# Stepwise mutation of a nanobody against a PTS EIIB component

The target was the PTS system N,N'-diacetylchitobiose-specific EIIB component.

Target sequence: MKKILLCCSAGMSTSMLVKKMQQAAESKGIECKIDALSVNAFEEAIQEYDVCLLGPQVRFQLEELRKTADEYGKNIAAISPQAYGMMKGDEVLQQALDLIN

Starting nanobody, numbered sequentially along the chain: QVQLVESGGGLVQPGGSLRLSCAASGRNSRLYNFLLHAWFRQAPGQGLEAVATIFEDGGETYYADSVKGRFTISRDNSKNTLYLQMNSLRAEDTAVYYCAANSFGAISFDYWGQGTLVTVSS

Folding the sequences together gives this model.
Amino acid sequence: MKKILLCCSAGMSTSMLVKKMQQAAESKGIECKIDALSVNAFEEAIQEYDVCLLGPQVRFQLEELRKTADEYGKNIAAISPQAYGMMKGDEVLQQALDLIN
Amino acid sequence: QVQLVESGGGLVQPGGSLRLSCAASGRNSRLYNFLLHAWFRQAPGQGLEAVATIFEDGGETYYADSVKGRFTISRDNSKNTLYLQMNSLRAEDTAVYYCAANSFGAISFDYWGQGTLVTVSS
């Protein structure tokens, strides 16, 4: 099972983006867990996930958080602005999957 | 609390134009206080489709392929209002159009208007 972490500036638990990513995973037959957490939870959470994507509002923290992700052998990236703004859950899912392994 | 109210919908012939407005009001409702705003639409029997987005910092815009070159998202901070200019309208543009805002605290859009109906028909 693939485990994908999304981080934003606050702990929003439900979102249209997460739902669209889940729908895309189901349609592709991919078993994955997708959670959205506050960036403040990143250091505790990243060990339990395979990859992290950052929302645009915390993109400026990418290189700092990458240092922590690298300690656990995990990849991290900022969500594509087009995919994020246009709610392209399939594209965001694929961005995350491409960073696993 | 932020409230979004759409207006400007109606019946228009193919090839025509409409401008939709989305007035924001309430505590902390200034457009600049958000990460981005968007227009979505829902045609009969279909899911929600993102039509256009504007990031408040820097004003970057993105469009669905189906509307590129025909639709323009914009804002007027002095009127606290988001706009969607729709030109060269087609029958497939018939939908309820919603404005939405993504606050800095949210991973996705957390404020929505009630919607305004646009019907494109001869």

All structures and binding effects described here were computed and would need confirmation by experiment.

## 1. N102W and F104E

With N102W and F104E in CDR3, the modelled interface deteriorated sharply from the starting design. Binder Asn102 had hydrogen-bonded to target Tyr84, and the Phe104 backbone to target Ser9 and Gln57. The variant could not be placed reliably, so its contacts offered no explanation.

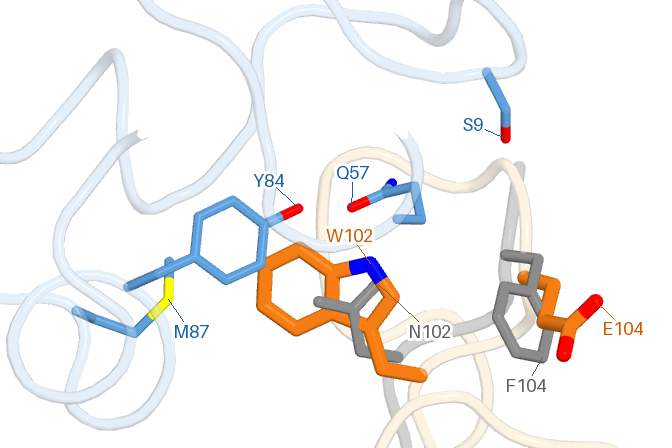
N102W and F104E near target Ser9, Gln57 and Tyr84, with old side chains gray, new ones orange and target residues blue. Dashes in these pictures mark polar contacts in a single prediction; a bond that most other predictions lack is treated as absent in the text.

## 2. F55Y and S108G

F55Y in CDR2 and S108G in CDR3 improved the modelled interface, and both were carried forward. Binder Tyr55 still lay against target Pro56, Pro81 and Gly85, and its hydroxyl added hydrogen bonds to the Pro81 and Gly85 backbone. Gly108 gave up contact with target Ser15 but took over a backbone bond to target Tyr84 from binder Ile107, whose backbone now bonded to Ser15. Either mutation could have supplied the gain.

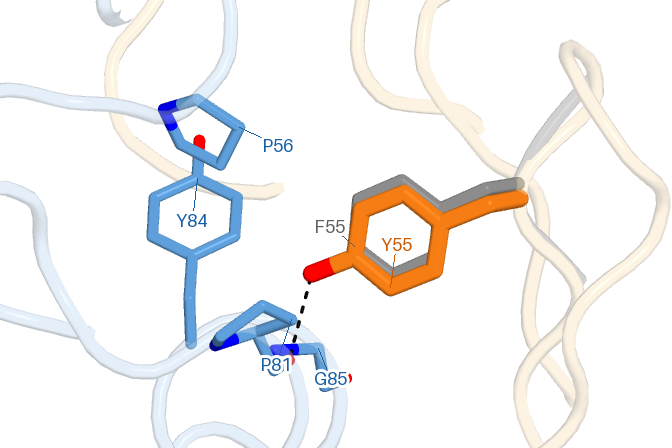
F55Y beside target Pro56, Pro81, Tyr84 and Gly85.

## 3. A106N and I107R

After A106N and I107R, the modelled interface deteriorated greatly relative to the best design so far. Binder Asn106 touched target Cys8 in place of a backbone bond to Gln57. Ile107 had nestled among target Cys8, Ser15, Leu17 and Tyr84, whereas arginine only grazed Ser13, Ser15 and Met16. This largely nonpolar pocket probably could not accommodate a charge.

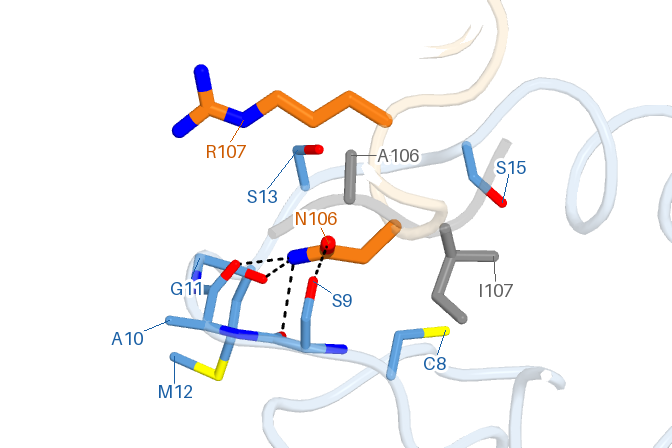
A106N and I107R with target Cys8, Met12, Ser13 and Ser15.

## 4. F104Y and G108K

Pairing F104Y with G108K made the modelled interface deteriorate markedly. Binder Tyr104 stayed against target Gln57 but lacked the earlier backbone bonds to Ser9 and Gln57. Lys108 reached target Met12 and lost the backbone bond to Tyr84. A long side chain replacing glycine may have displaced the loop, although the mutations were not separated.

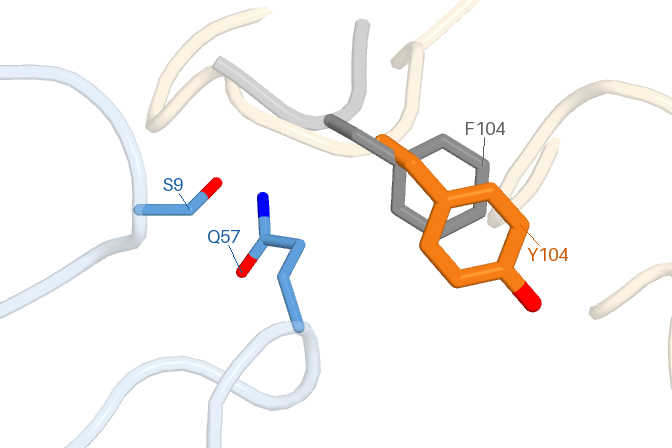
F104Y next to target Ser9 and Gln57.

## 5. L36T and N102M

This step combined L36T in CDR1 with N102M, and the modelled interface deteriorated severely. Both original binder residues had touched target Tyr84. Thr36 made no lasting contact, while Met102 remained against the ring without asparagine's hydrogen bond. The backbone bond from binder Gly108 to Tyr84 also disappeared, suggesting a disturbed polar network around that tyrosine.

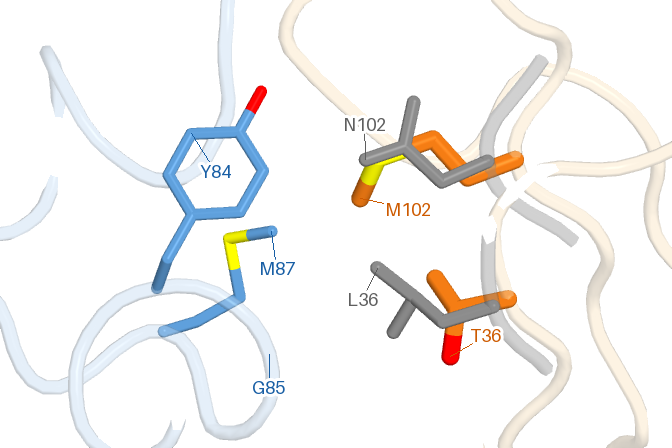
N102M and L36T with target Tyr84, Gly85 and Met87.

## 6. Y55F and I107F

Y55F and I107F left the modelled interface essentially unchanged and were not adopted. Without its hydroxyl, binder residue 55 lost its bonds to the backbone of target Pro81 and Gly85. Phe107 engaged more of the target pocket, including Leu6, Cys7, Ala36 and Ile79. A loss at one site may have offset a gain at the other.

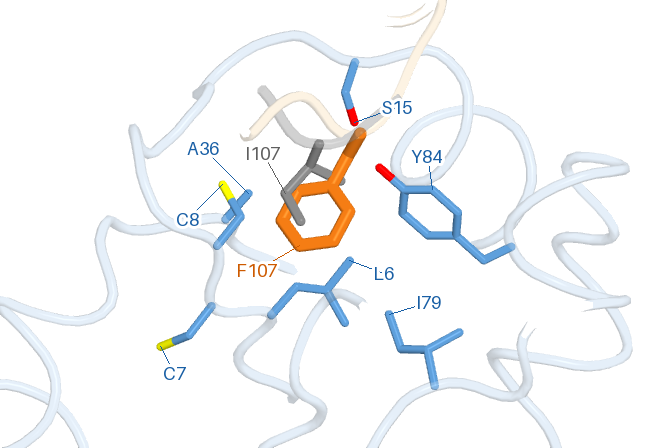
I107F among target Leu6, Cys7, Cys8, Ala36, Ile79 and Tyr84.

## 7. G105A and G108L

Under G105A and G108L, the modelled interface deteriorated. Binder Ala105, like glycine, only brushed the target loop around Ser9 and Ala10. Leu108 gained contact with target Ser15 and Met16 but lost its backbone bond to Tyr84, and binder Phe40 parted from Met16. The leucine may have crowded a position better suited to glycine.

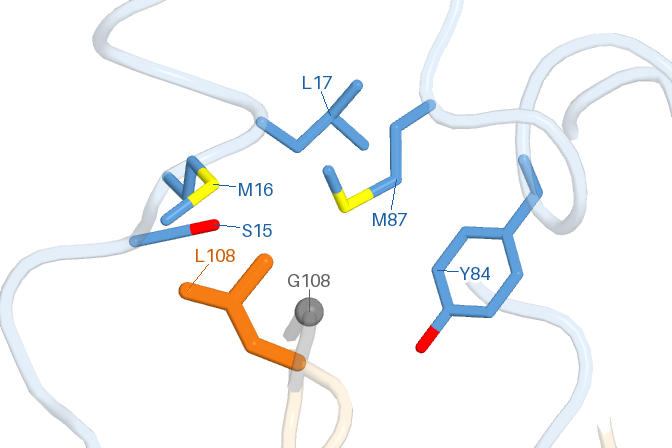
G108L near target Ser15, Met16 and Tyr84.

## 8. L36F

L36F alone caused the modelled interface to deteriorate. Leucine had touched only target Tyr84, and phenylalanine also reached Pro56, Pro81 and Gly85. However, binder Leu35 lost contact with Pro56 and Tyr84, and binder Tyr55 lost its bond to Pro81. The larger ring appeared to gain surface at its neighbours' expense.

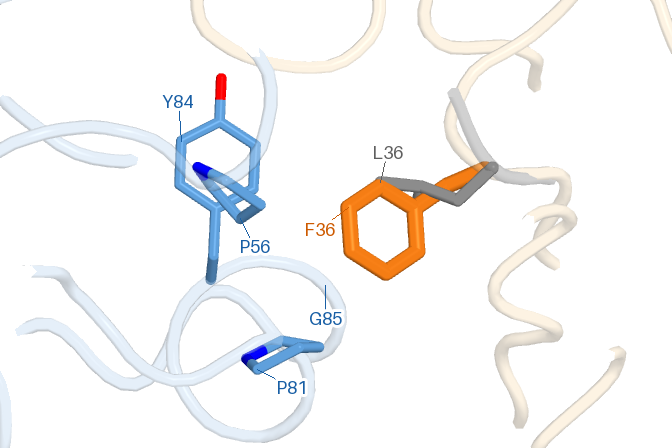
L36F with target Pro56, Pro81, Tyr84 and Gly85.

## 9. L36A and G105D

When L36A was combined with G105D, the modelled interface improved, making this the best design so far. Binder Ala36 gave up contact with target Tyr84, and Asp105 only skimmed target Ser9 and Ala10. Elsewhere, the backbone of binder Ser103 gained a hydrogen bond to target Gln57. The mutated residues' own contacts did not explain the gain.

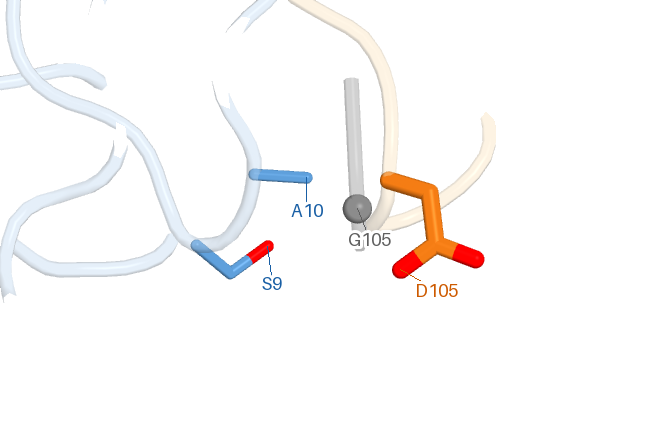
G105D beside target Ser9 and Ala10.

## 10. I107L

I107L improved the modelled interface and was retained. Like isoleucine, binder Leu107 rested against target Leu6 and Cys8 and bonded to Ser15 through its backbone. Packing against target Leu17 gave way to a hydrogen bond between the backbones, and binder Phe109 gained contact with target Met16. Moving the side-chain branch outward probably let the main chain settle while keeping the pocket filled.

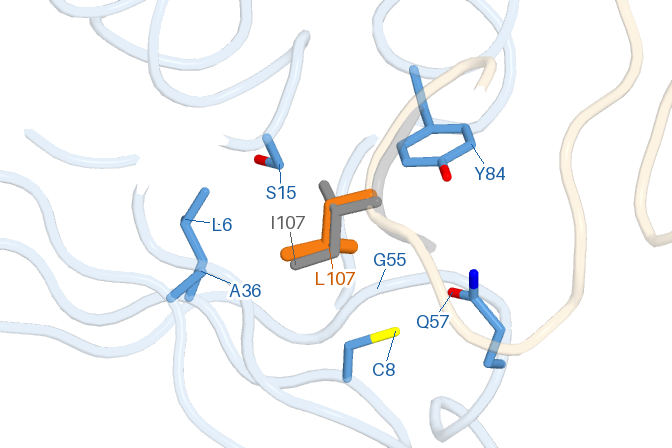
I107L among target Leu6, Cys8, Ser15 and Ala36.

## 11. L35F and L107F

With L35F and L107F, the modelled interface deteriorated. Binder Phe35 met the same target residues as leucine: Pro56, Gln57 and Tyr84. Phe107 added packing against target Leu17, Ile79 and Tyr84 but lost the backbone bonds to Ser15 and Leu17. The extra nonpolar contact may not have repaid that loss.

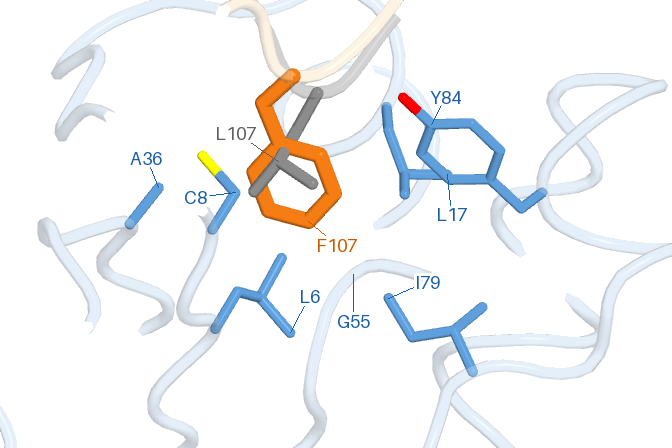
L107F with target Leu6, Cys8, Leu17, Ile79 and Tyr84.

## 12. L35F and F104Y

Combining L35F with F104Y made no appreciable difference to the modelled interface, and neither was kept. Binder Phe35 preserved leucine's contacts, while Tyr104 retained the backbone bond to target Ser9 and the contact with Gln57. The added hydroxyl found no evident partner. This tolerance suggested that G108K and L107F were the likelier liabilities in steps 4 and 11.

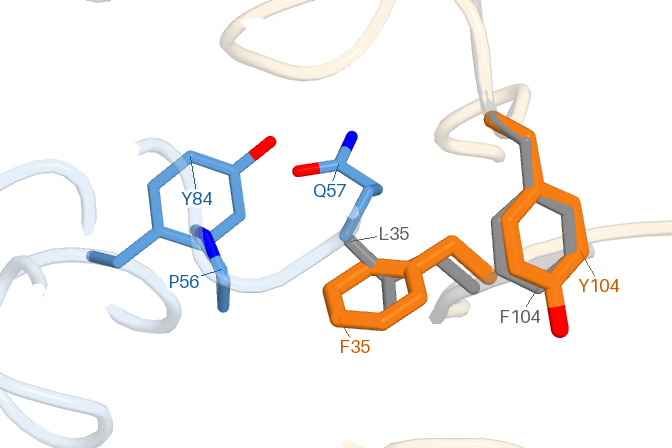
L35F and F104Y near target Pro56, Gln57 and Tyr84.

## 13. L107E

The single mutation L107E brought a steep deterioration of the modelled interface. Binder Leu107 had occupied the pocket lined by target Leu6 and Cys8, but the variant had no dependable predicted placement. Burying a carboxylate there would presumably be costly, consistent with the result for arginine.

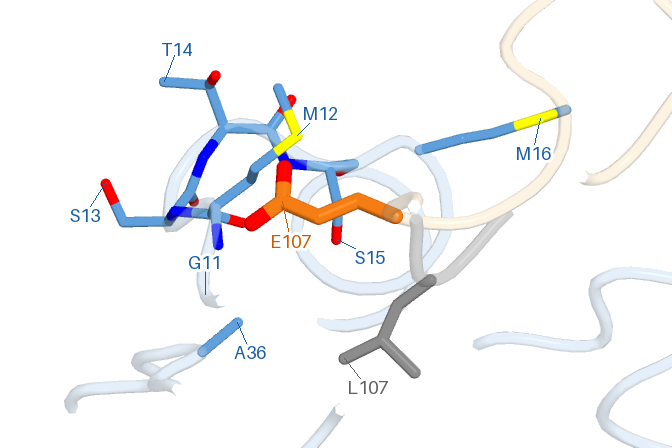
L107E laid onto the earlier design's pose, near target Gly11 to Met16 and Ala36.

## 14. A106L and F109W

Following A106L and F109W, the modelled interface deteriorated substantially. The backbone of binder Ala106 had bonded to target Gln57 and Tyr84, which Leu106 scarcely reached. Trp109 kept contact with target Met87 and exchanged Met16 for Gly85. Binder Leu107 and Gly108 lost their backbone bonds to target Leu17 and Tyr84, respectively, so added bulk at either site may have shifted the loop.

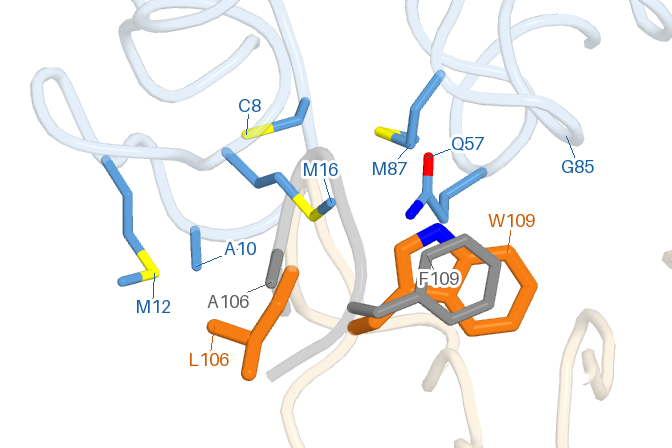
A106L and F109W with target Met12, Met16, Gln57, Gly85 and Met87.

## 15. L35F and F109Y

With L35F and F109Y, the modelled interface held steady, and the best design so far stayed in place. Binder Phe35 again matched leucine's contacts. Tyr109 remained against target Met16 and Met87 and hydrogen-bonded to the Gly85 backbone, while binder Tyr55 lost its packing against Gly85. These changes may have cancelled out.

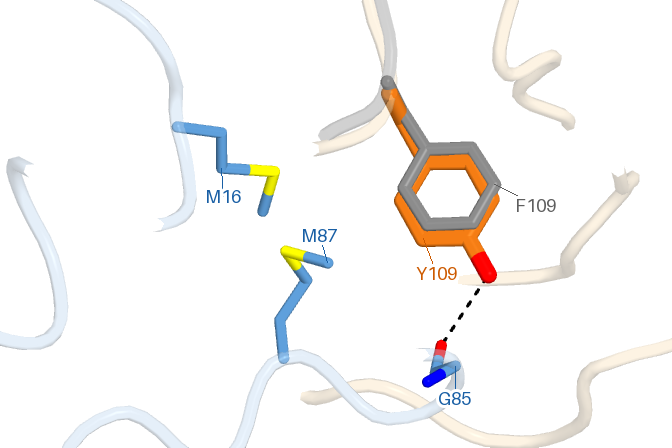
F109Y beside target Met16, Gly85 and Met87.

## 16. A106M and L107N

A106M together with L107N made the modelled interface deteriorate sharply. Binder Asn107 left the pocket and only grazed target Met12 to Ser15. Met106 took over the contacts with target Leu6 and Cys8 but lost the backbone bonds to Gln57 and Tyr84. The pocket seemed to recruit the nearest nonpolar side chain, pulling the loop out of register.

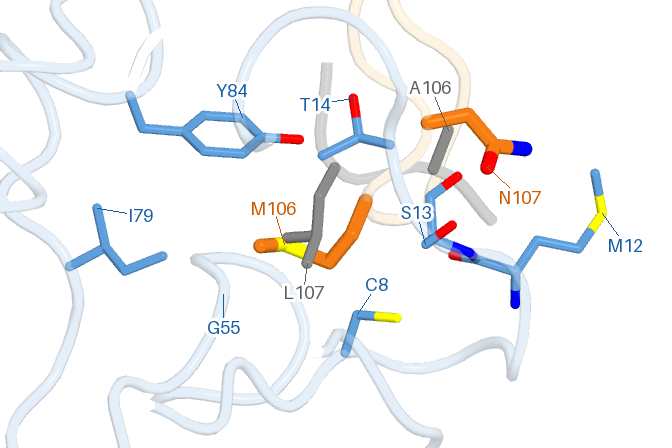
L107N and A106M near target Cys8, Met12, Ser13, Thr14 and Tyr84.

## Final design and target preferences

The best design overall came from step 10 and carried L36A, F55Y, G105D, I107L and S108G. Its modelled interface was greatly improved over the start and was predicted with confidence.

Final sequence: QVQLVESGGGLVQPGGSLRLSCAASGRNSRLYNFLAHAWFRQAPGQGLEAVATIYEDGGETYYADSVKGRFTISRDNSKNTLYLQMNSLRAEDTAVYYCAANSFDALGFDYWGQGTLVTVSS

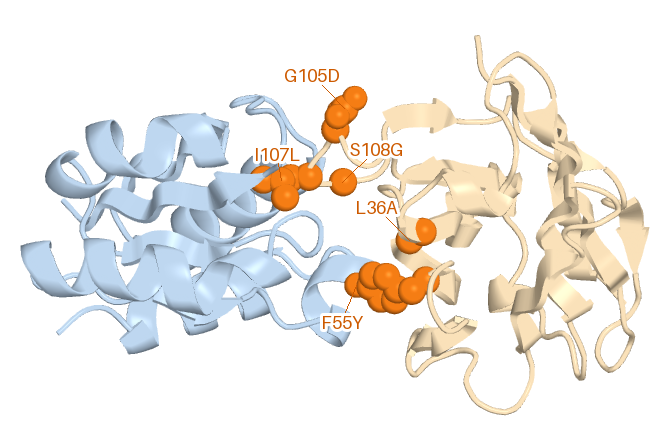
The final complex, with the target pale blue, the binder pale orange and side chains that differ from the start as orange spheres.

The predictions favored a nonpolar side chain at binder position 107, in the pocket around target Leu6 and Cys8. Leucine served best, combining packing with backbone bonds to target Ser15 and Leu17. They also favored small flanking residues, Ala106 and Gly108, whose backbones bonded to target Tyr84, as did binder Asn102. In CDR2, the preferred design used Tyr55 to hydrogen-bond to the backbone of target Pro81 and Gly85.

Nonpolar or aromatic residues at binder positions 35, 104 and 109 supported this core and tolerated conservative replacement in some pairs. Binder Phe40 and Trp112 covered target Met16, and binder Ala50 and Tyr62 covered target Met86, although these four positions were never varied.

The predictions disfavored charged or polar residues at binder position 107 and phenylalanine at 36. On the evidence of paired mutations, they also argued against replacing Asn102 or adding bulk at 106 or 108, where new side-chain contacts came at the cost of the loop's backbone hydrogen bonds.